# Side-chain changes in a minibinder against a Leptospiraceae photolyase

Target, deoxyribodipyrimidine photo-lyase (possibly a single domain): MNSFLDELITWRDVGFLMFWKKPSFRKDLSILPDWIQKNLDFHKNDVRPYIYSKEQLESSSTHDVIWNAAQKELVLSGCMQNYLRMLWGKKVIEWSPDYQTAFEILEEFNNKYAYDGRDPNSYNGILWCFGLFDRPWFPERNVFGNIRTMSSDSTKKKFKLQAYLDYVQSLEERRR

Starting minibinder, 70 residues: SELELFKKKLTRENVKKMAKRIKKELGMSDEQYEGFIKFVDDEFDSGLYDNPDKFEQFIQQFIIFISLFL

Predicted starting complex, target first:
């Protein structure tokens, strides 16, 4: 491993220590860049065609088949496919009554169900769903504005949906 | 301390230099790079050195960012 990689690993270790000292720095949407905060404020009253309660989301009781499967996988196994994590998080933002409620739901689900919950990377993943480390995307979209959107339809095209659904069903059957 | 030495290395120029090297050696996409460079410029333009709490937040966010590529 070269000295550059050693340096990056050392910096990661420092960051984990800082996170344990001051975890509140990462638990607040106010740490997002100014352009994201202004964007969220501008779009905060956008109408959402679907709003689900935390309980409906937790029990995988939405209209979206792939989202429901991802939530079941999380609850039953503590894991989720990496590509599905971003879609999963962005749908919670889209389907919550406001951005702060979405953040709190994502935080709770990660801490309650994910094997890697309470980890700095778990909070980083939530903030990525809100556009952290991303550029503005155009044109503006409802709810997200200039924050990148994702669709379940395009995600379904990228892997074998039926095989995934069968896998999640097998997890359910084992827990019964 | 090692933390204080690390903080002194986190200039705008050094952070961008590291991002460019991570992109080249570890496979950051053009979109991730553009997004991160904008984040860095926005944070330093906000007067980051004039506010210790903002600087600490920036350090934590930068470290989380580099951990994506490890």
């Amino acid at each position: 491993m070269n000295s550059f990689l050693d340096e990056l690993i050392t910096w990661r270790d420092v960051g984990f220590l800082m996170f344990w000292k001051k975890p509140s720095f990462r638990k607040d949407l106010s740490i997002l860049p100014d352009w994201i905060q202004k964007n969220l404020d501008f779009h905060k009253n956008d109408v959402r065609p679907y709003i689900y309660s935390k309980e409906q989301l937790e029990s995988s009781s939405t209209h979206d088949v792939i989202w429901n499967a991802a939530q079941k996988e999380l609850v039953l196994s503590g894991c989720m496919q990496n590509y599905l994590r971003m879609l999963w998080g962005k749908k919670v933002i889209e389907w919550s009554p406001d951005y702060q409620t979405a953040f709190e739901i994502l935080e709770e689900f990660n801490n309650k169900y994910a094997y890697d919950g309470r980890d700095p990377n778990s909070y980083n993943g939530i903030l990525w769903c809100f556009g952290l480390f991303d550029r503005p995307w155009f044109p503006e979209r409802n709810v997200f504005g200039n924050i990148r959107t994702m669709s379940s339809d395009s995600t379904k095209k990228k892997f074998k949906l039926q095989a995934y659904l069968d896998y999640v069903q097998s997890l359910e059957e084992r827990r019964r | 301390s090692e933390l204080e030495l690390f903080k002194k290395k986190l200039t705008r120029e050094n952070v961008k230099k590291m991002a460019k090297r991570i992109k080249k050696e570890l496979g950051m996409s053009d979109e991730q790079y553009e997004g991160f460079i904008k984040f860095v410029d926005d944070e330093f333009d906000s007067g980051l050195y004039d506010n210790p709490d903002k600087f600490e937040q920036f350090i934590q966010q930068f470290i989380i960012f580099i951990s994506l590529f490890l």

The site combines a helical surface, bearing target F4, L8, W11 and M18, with loops around target F25 and F133. It is largely hydrophobic, with charged groups at E7, R135 and R148. Binder helix 4 reaches across both regions, helices 1 and 2 meet the helical surface, and helix 3 lies along the F133 loop.

All structures and binding effects here are predictions, as none of these binders has been made or assayed. Each design is compared with the reference, the best design up to that point.

## 1. E34P + Q57M

Binder E34, in helix 3, forms a salt bridge with target R135, while Q57, in helix 4, rests against target I31. The design is expected to be a weaker binder and is set aside. It cannot be placed reliably on the target. Proline removes the charge and may distort the helix, although Q57M could also contribute.

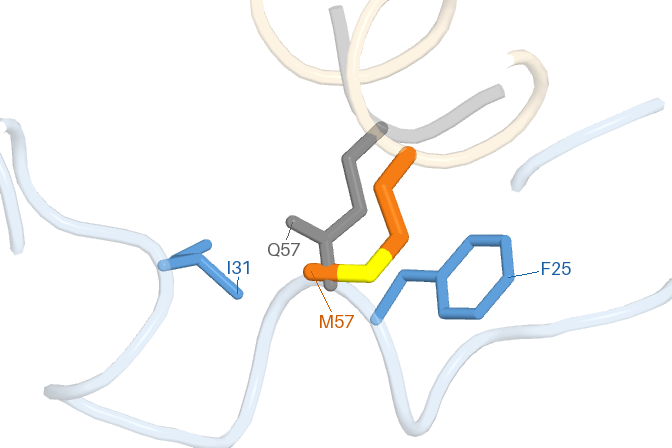
Q57M overlaid on the reference pose, with the old side chain gray, the new one orange, and target F25 and I31 blue. Dashes in these pictures mark polar contacts in a single prediction; only those that persist from model to model count as bonds in the text.

## 2. L10A + Q61M

Binder loop residue L10 grazes target W11. In helix 4, Q61 hydrogen-bonds to the backbone of target I31 and touches F133. Predicted binding is about the same, so the reference stands. A10 remains marginal, M61 meets target I31, L132 and F133, and binder I22 leaves target F4. Added nonpolar contact may offset the lost hydrogen bond.

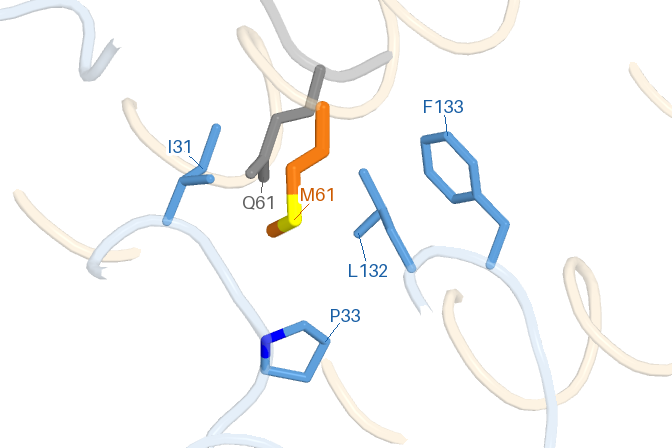
Q61M among target I31, P33, L132 and F133.

## 3. Q60L + Q61Y

In helix 4, Q60 lies against target F25 and R26, beside Q61 and its bond to target I31. This pair is expected to give a stronger binder and becomes the reference. L60 only brushes target F19, whereas Y61 keeps the backbone hydrogen bond and contacts target L132. Tyrosine plausibly suits this position by combining a polar tip with a hydrophobic ring, though neither change is tested alone.

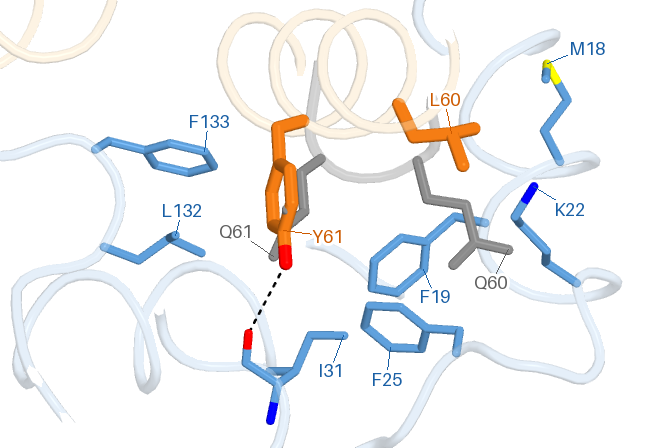
Q60L + Q61Y with target F19, F25, I31, L132 and F133.

## 4. E56I + L68I

Both positions belong to helix 4: E56 pairs with target K22, and L68 touches target N124, W128 and F133, with a backbone hydrogen bond to N121. No clear difference in binding is predicted, and neither change is kept. I68 reproduces the leucine's contacts, while I56 trades the salt bridge for target F19, perhaps an even exchange.

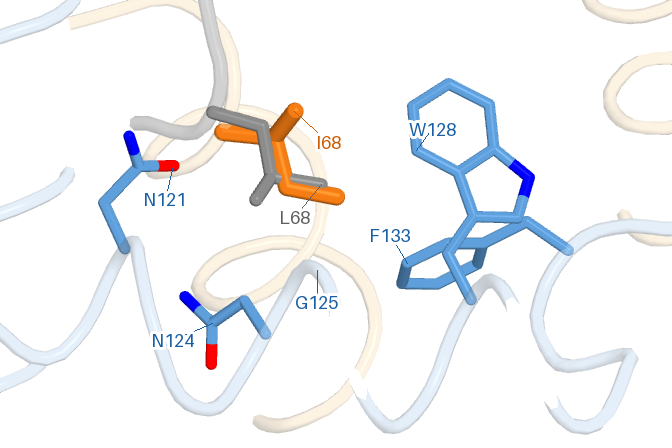
L68I beside target N121, N124, W128 and F133.

## 5. K23H + L68S

K23, in helix 2, has no lasting target partner, and L68 retains the contacts just described. The result is expected to be a stronger binder, and both changes are carried forward. H23 also stays clear of the target, and S68 only skims target N121, N124 and W128. The contacts do not explain the gain.

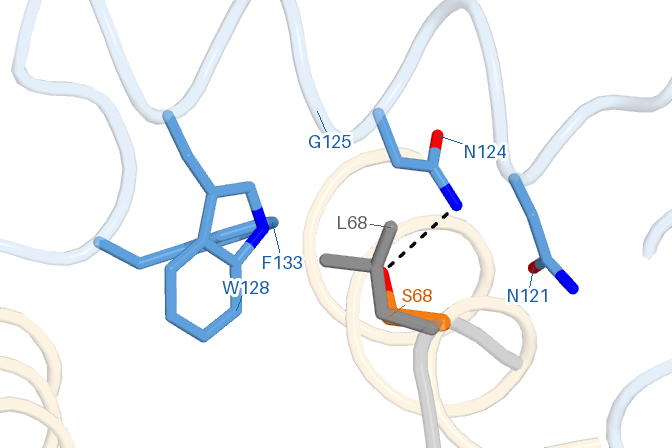
L68S beside target N121, N124, W128 and F133.

## 6. F6L + M18L

Binder F6, in helix 1, covers target W11 and V14; binder M18, in helix 2, meets target E7 and W11. Expected binding is essentially unchanged, and the reference stays. L6 retains only target W11, while L18 turns to target F4 and L8. Contact gained on one hydrophobic patch may compensate for contact lost on the next.

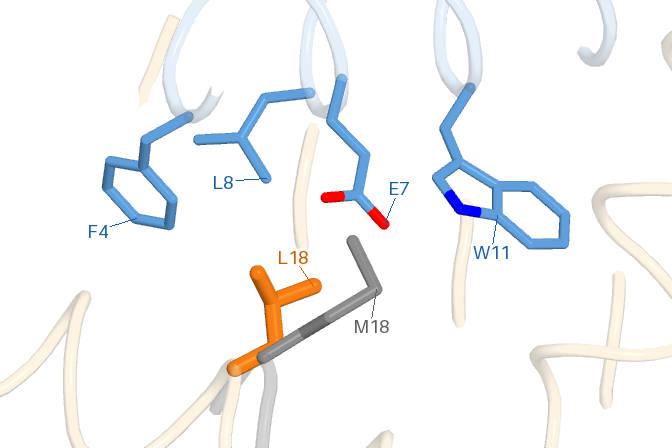
Binder M18L with target F4, E7, L8 and W11.

## 7. L3I + I59V

L3 in helix 1 and I59 in helix 4 both touch target M18, and I59 also reaches target F19. The design is expected to be a comparable binder and is not adopted. Both new side chains keep these partners, although binder L60 loses target I31. Conservative aliphatic changes appear tolerable in this reference.

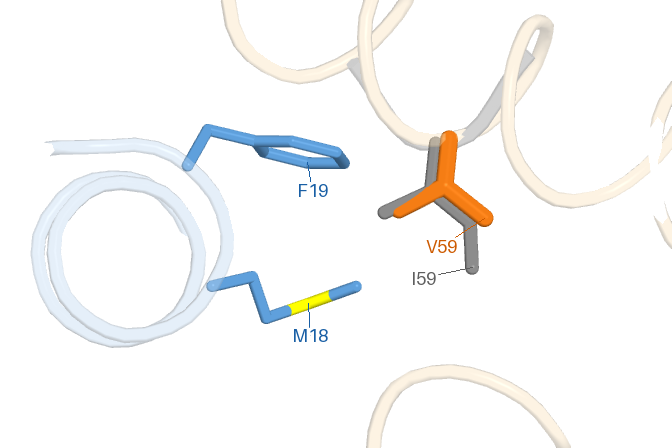
I59V against target M18 and F19.

## 8. K17R + K38S

K17, in helix 2, makes no consistent contact, while K38, in helix 3, lies against target R135. A stronger binder is expected, and this design becomes the reference. R17 still lacks a steady partner, and S38 remains against target R135, where removing a positive charge may relieve repulsion. Contacts elsewhere also rearrange, with binder E2 gaining target V14 and M18, so the cause is uncertain.

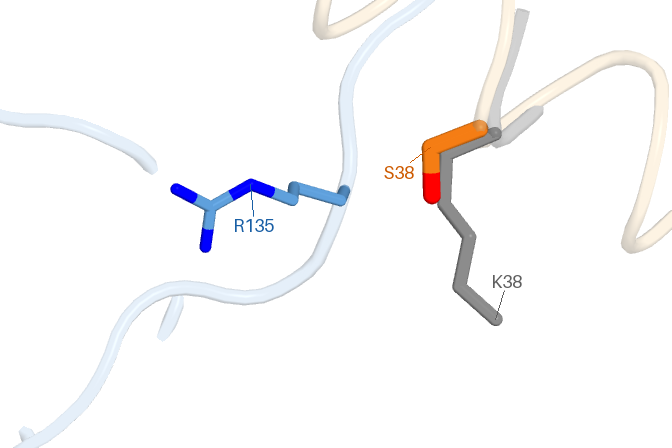
K38S next to target R135.

## 9. L26E + Q32N

Binder L26, in helix 2, contacts target L5, and Q32, in helix 3, contacts target W128. The changes are expected to make a weaker binder and are dropped. E26 loses steady contact, while N32 keeps target W128 and adds a hydrogen bond to R148. Replacing a hydrophobic contact with a carboxylate probably costs more than that bond returns.

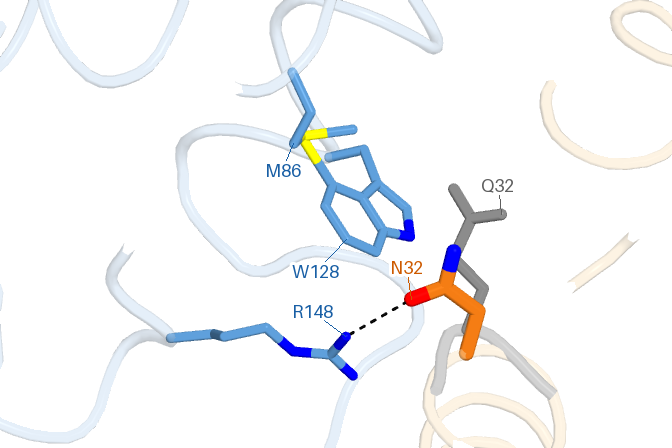
Q32N with target M86, W128 and R148.

## 10. F36L + I64F

F36, in helix 3, rests on target F133, and their backbones share a hydrogen bond. I64, in helix 4, touches target N124 and F133, with a backbone bond to N124. This design is expected to be a stronger binder and replaces the reference.

The binder shifts on the target. L36 preserves the interactions with target F133, while F64 sits among target G15, F16, F19, F25 and P120, with a backbone bond to N121. The ring probably fills an aromatic pocket better than isoleucine, though L36 may assist the shift.

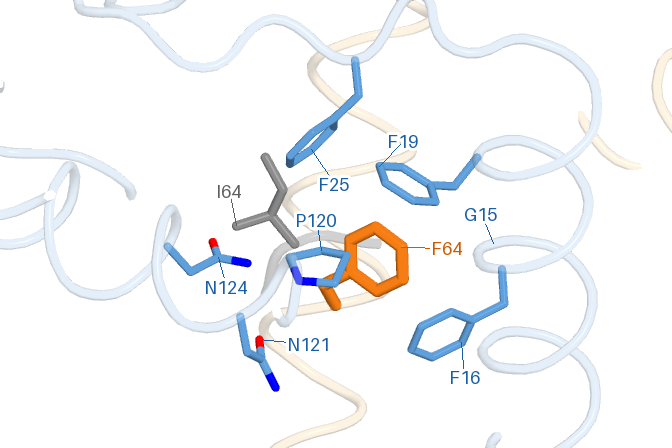
I64F among target G15, F16, F19, F25 and P120.

## 11. L10Y + E31Q

Binder loop residue L10 now leans on target W11, and E31, in helix 3, forms a salt bridge with target R148. A much weaker binder is expected, so the reference is retained. No dependable bound arrangement emerges. Glutamine gives up the charge pairing and tyrosine may crowd the tryptophan; either could be responsible.

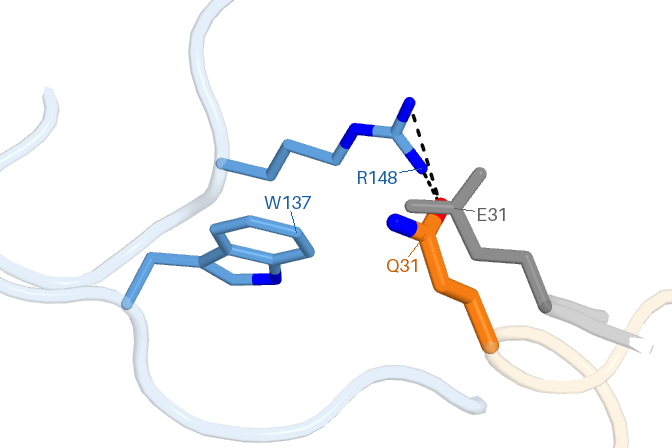
E31Q near target W137 and R148.

## 12. Y61M + F64N

Binder Y61 now contacts target F25, I31, Y123, N124, L127, L132 and F133 and hydrogen-bonds to the backbone of R26. Binder F64 occupies the neighboring pocket. The design is expected to be a far weaker binder and is discarded. M61 keeps target I31, L132, F133 and a backbone bond to N124, while N64 reaches only target P120. Losing both rings likely leaves this hydrophobic surface poorly filled.

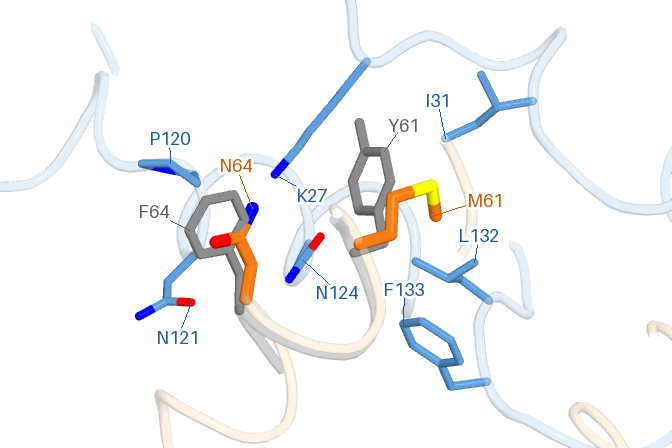
Y61M + F64N with target I31, P120, N124, L132 and F133.

## 13. E56M + F64I

Binder E56 only lightly contacts target M18, K22 and S24, whereas F64 nestles among target F16, F19 and F25. Predicted binding is much weaker, and the reference holds. M56 settles on target M18. I64 touches target F16, P120, N121 and N124 but misses G15, F19 and F25. This fits a preference for a ring at position 64, without excluding a cost from E56M.

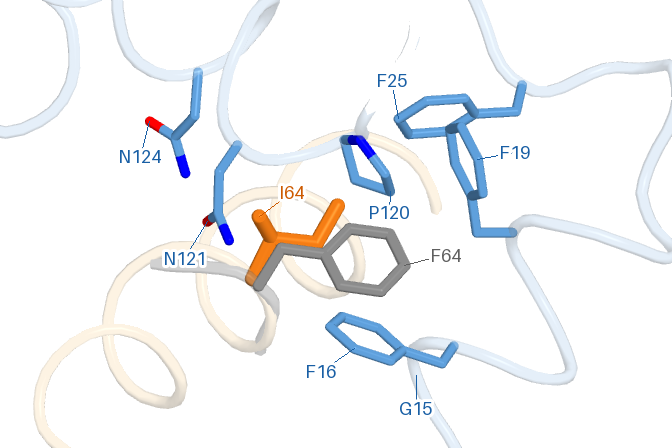
F64I among target F16, F19, F25, P120 and N124.

## 14. L3I + E56D

Binder L3 sits against target L17 and M18, while E56 lies at the fringe near target K22. The pair is expected to yield a much weaker binder and is not kept. Its placement is too uncertain for contacts to explain the loss. Since L3I is tolerated in design 7, suspicion falls on aspartate, a poor helix former, but the reference has changed since then.

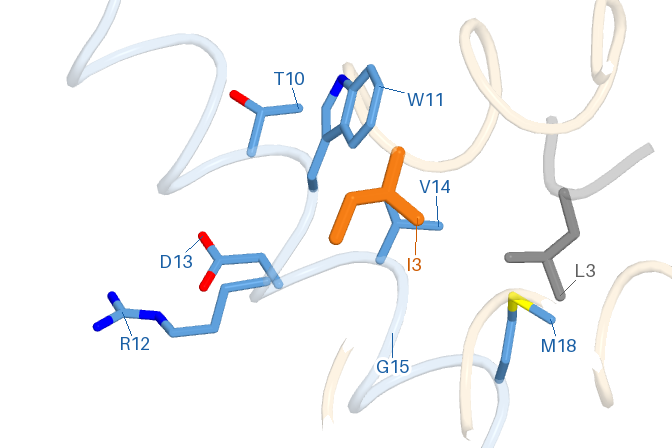
L3I overlaid on the reference pose, near target W11, V14 and M18.

## 15. F65I + S67W

In helix 4, F65 touches target F133 and S67 touches target R12. This design is expected to be a far weaker binder, leaving the reference in place. I65 adds target W128 and W67 adds target F16 and P120. However, binder I22 and L26 lose target F4 and L5, respectively, and binder Q57 loses its bond to target S24. The bulky tryptophan may lever other parts of the interface apart.

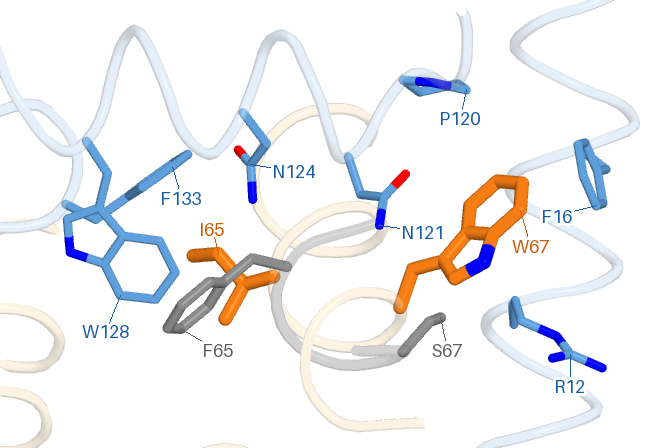
F65I + S67W with target R12, F16, P120, W128 and F133.

## 16. K7R + L36Y

K7, in helix 1, scarcely reaches target M18; L36, in helix 3, holds target F133 through side chain and backbone. The prediction is a weaker binder, and the changes are rejected. R7 has no stable partner, and Y36 keeps both interactions. The binder nevertheless moves, losing the contact of L10 with target W11 and the salt bridge R17 has by now formed with target E7. A ring at position 36 may favor a poorer overall fit.

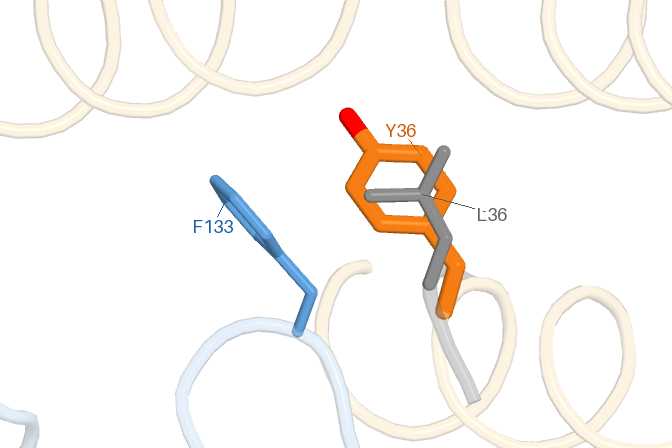
L36Y against target F133.

## The resulting binder and the preferences of the site

Design 10 is the best overall: SELELFKKKLTRENVKRMAKRIHKELGMSDEQYEGLISFVDDEFDSGLYDNPDKFEQFILYFIFFISSFL

It carries K17R + K23H + F36L + K38S + Q60L + Q61Y + I64F + L68S. It is expected to be a much stronger binder than the start, and its interface is modelled with confidence.

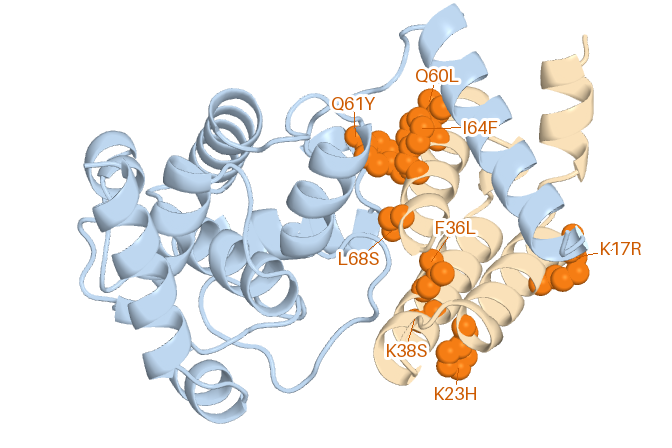
The final complex, with the target pale blue, the binder pale orange, and side chains that differ from the start as orange spheres.

Because changes come in pairs, preferences at single positions remain inferences. The predictions favor an aromatic center on binder helix 4: tyrosine at 61, offering both hydrophobic surface and a hydrogen bond to the target backbone, and phenylalanine at 64, among target F16, F19 and F25. Around this center, they favor nonpolar side chains at binder 10, 18, 22 and 26 to cover target F4, L5, L8 and W11, and leucine at 36 against target F133. Glutamates at binder 31 and 34 complement target R148 and R135, while serine suffices at 38 and 68.

The predictions argue against smaller side chains at binder 61 and 64, added bulk at 10, 36 and 67, a carboxylate at 26, and poor helix formers at 34 and 56. They favor new local contacts only where the wider interface still fits well.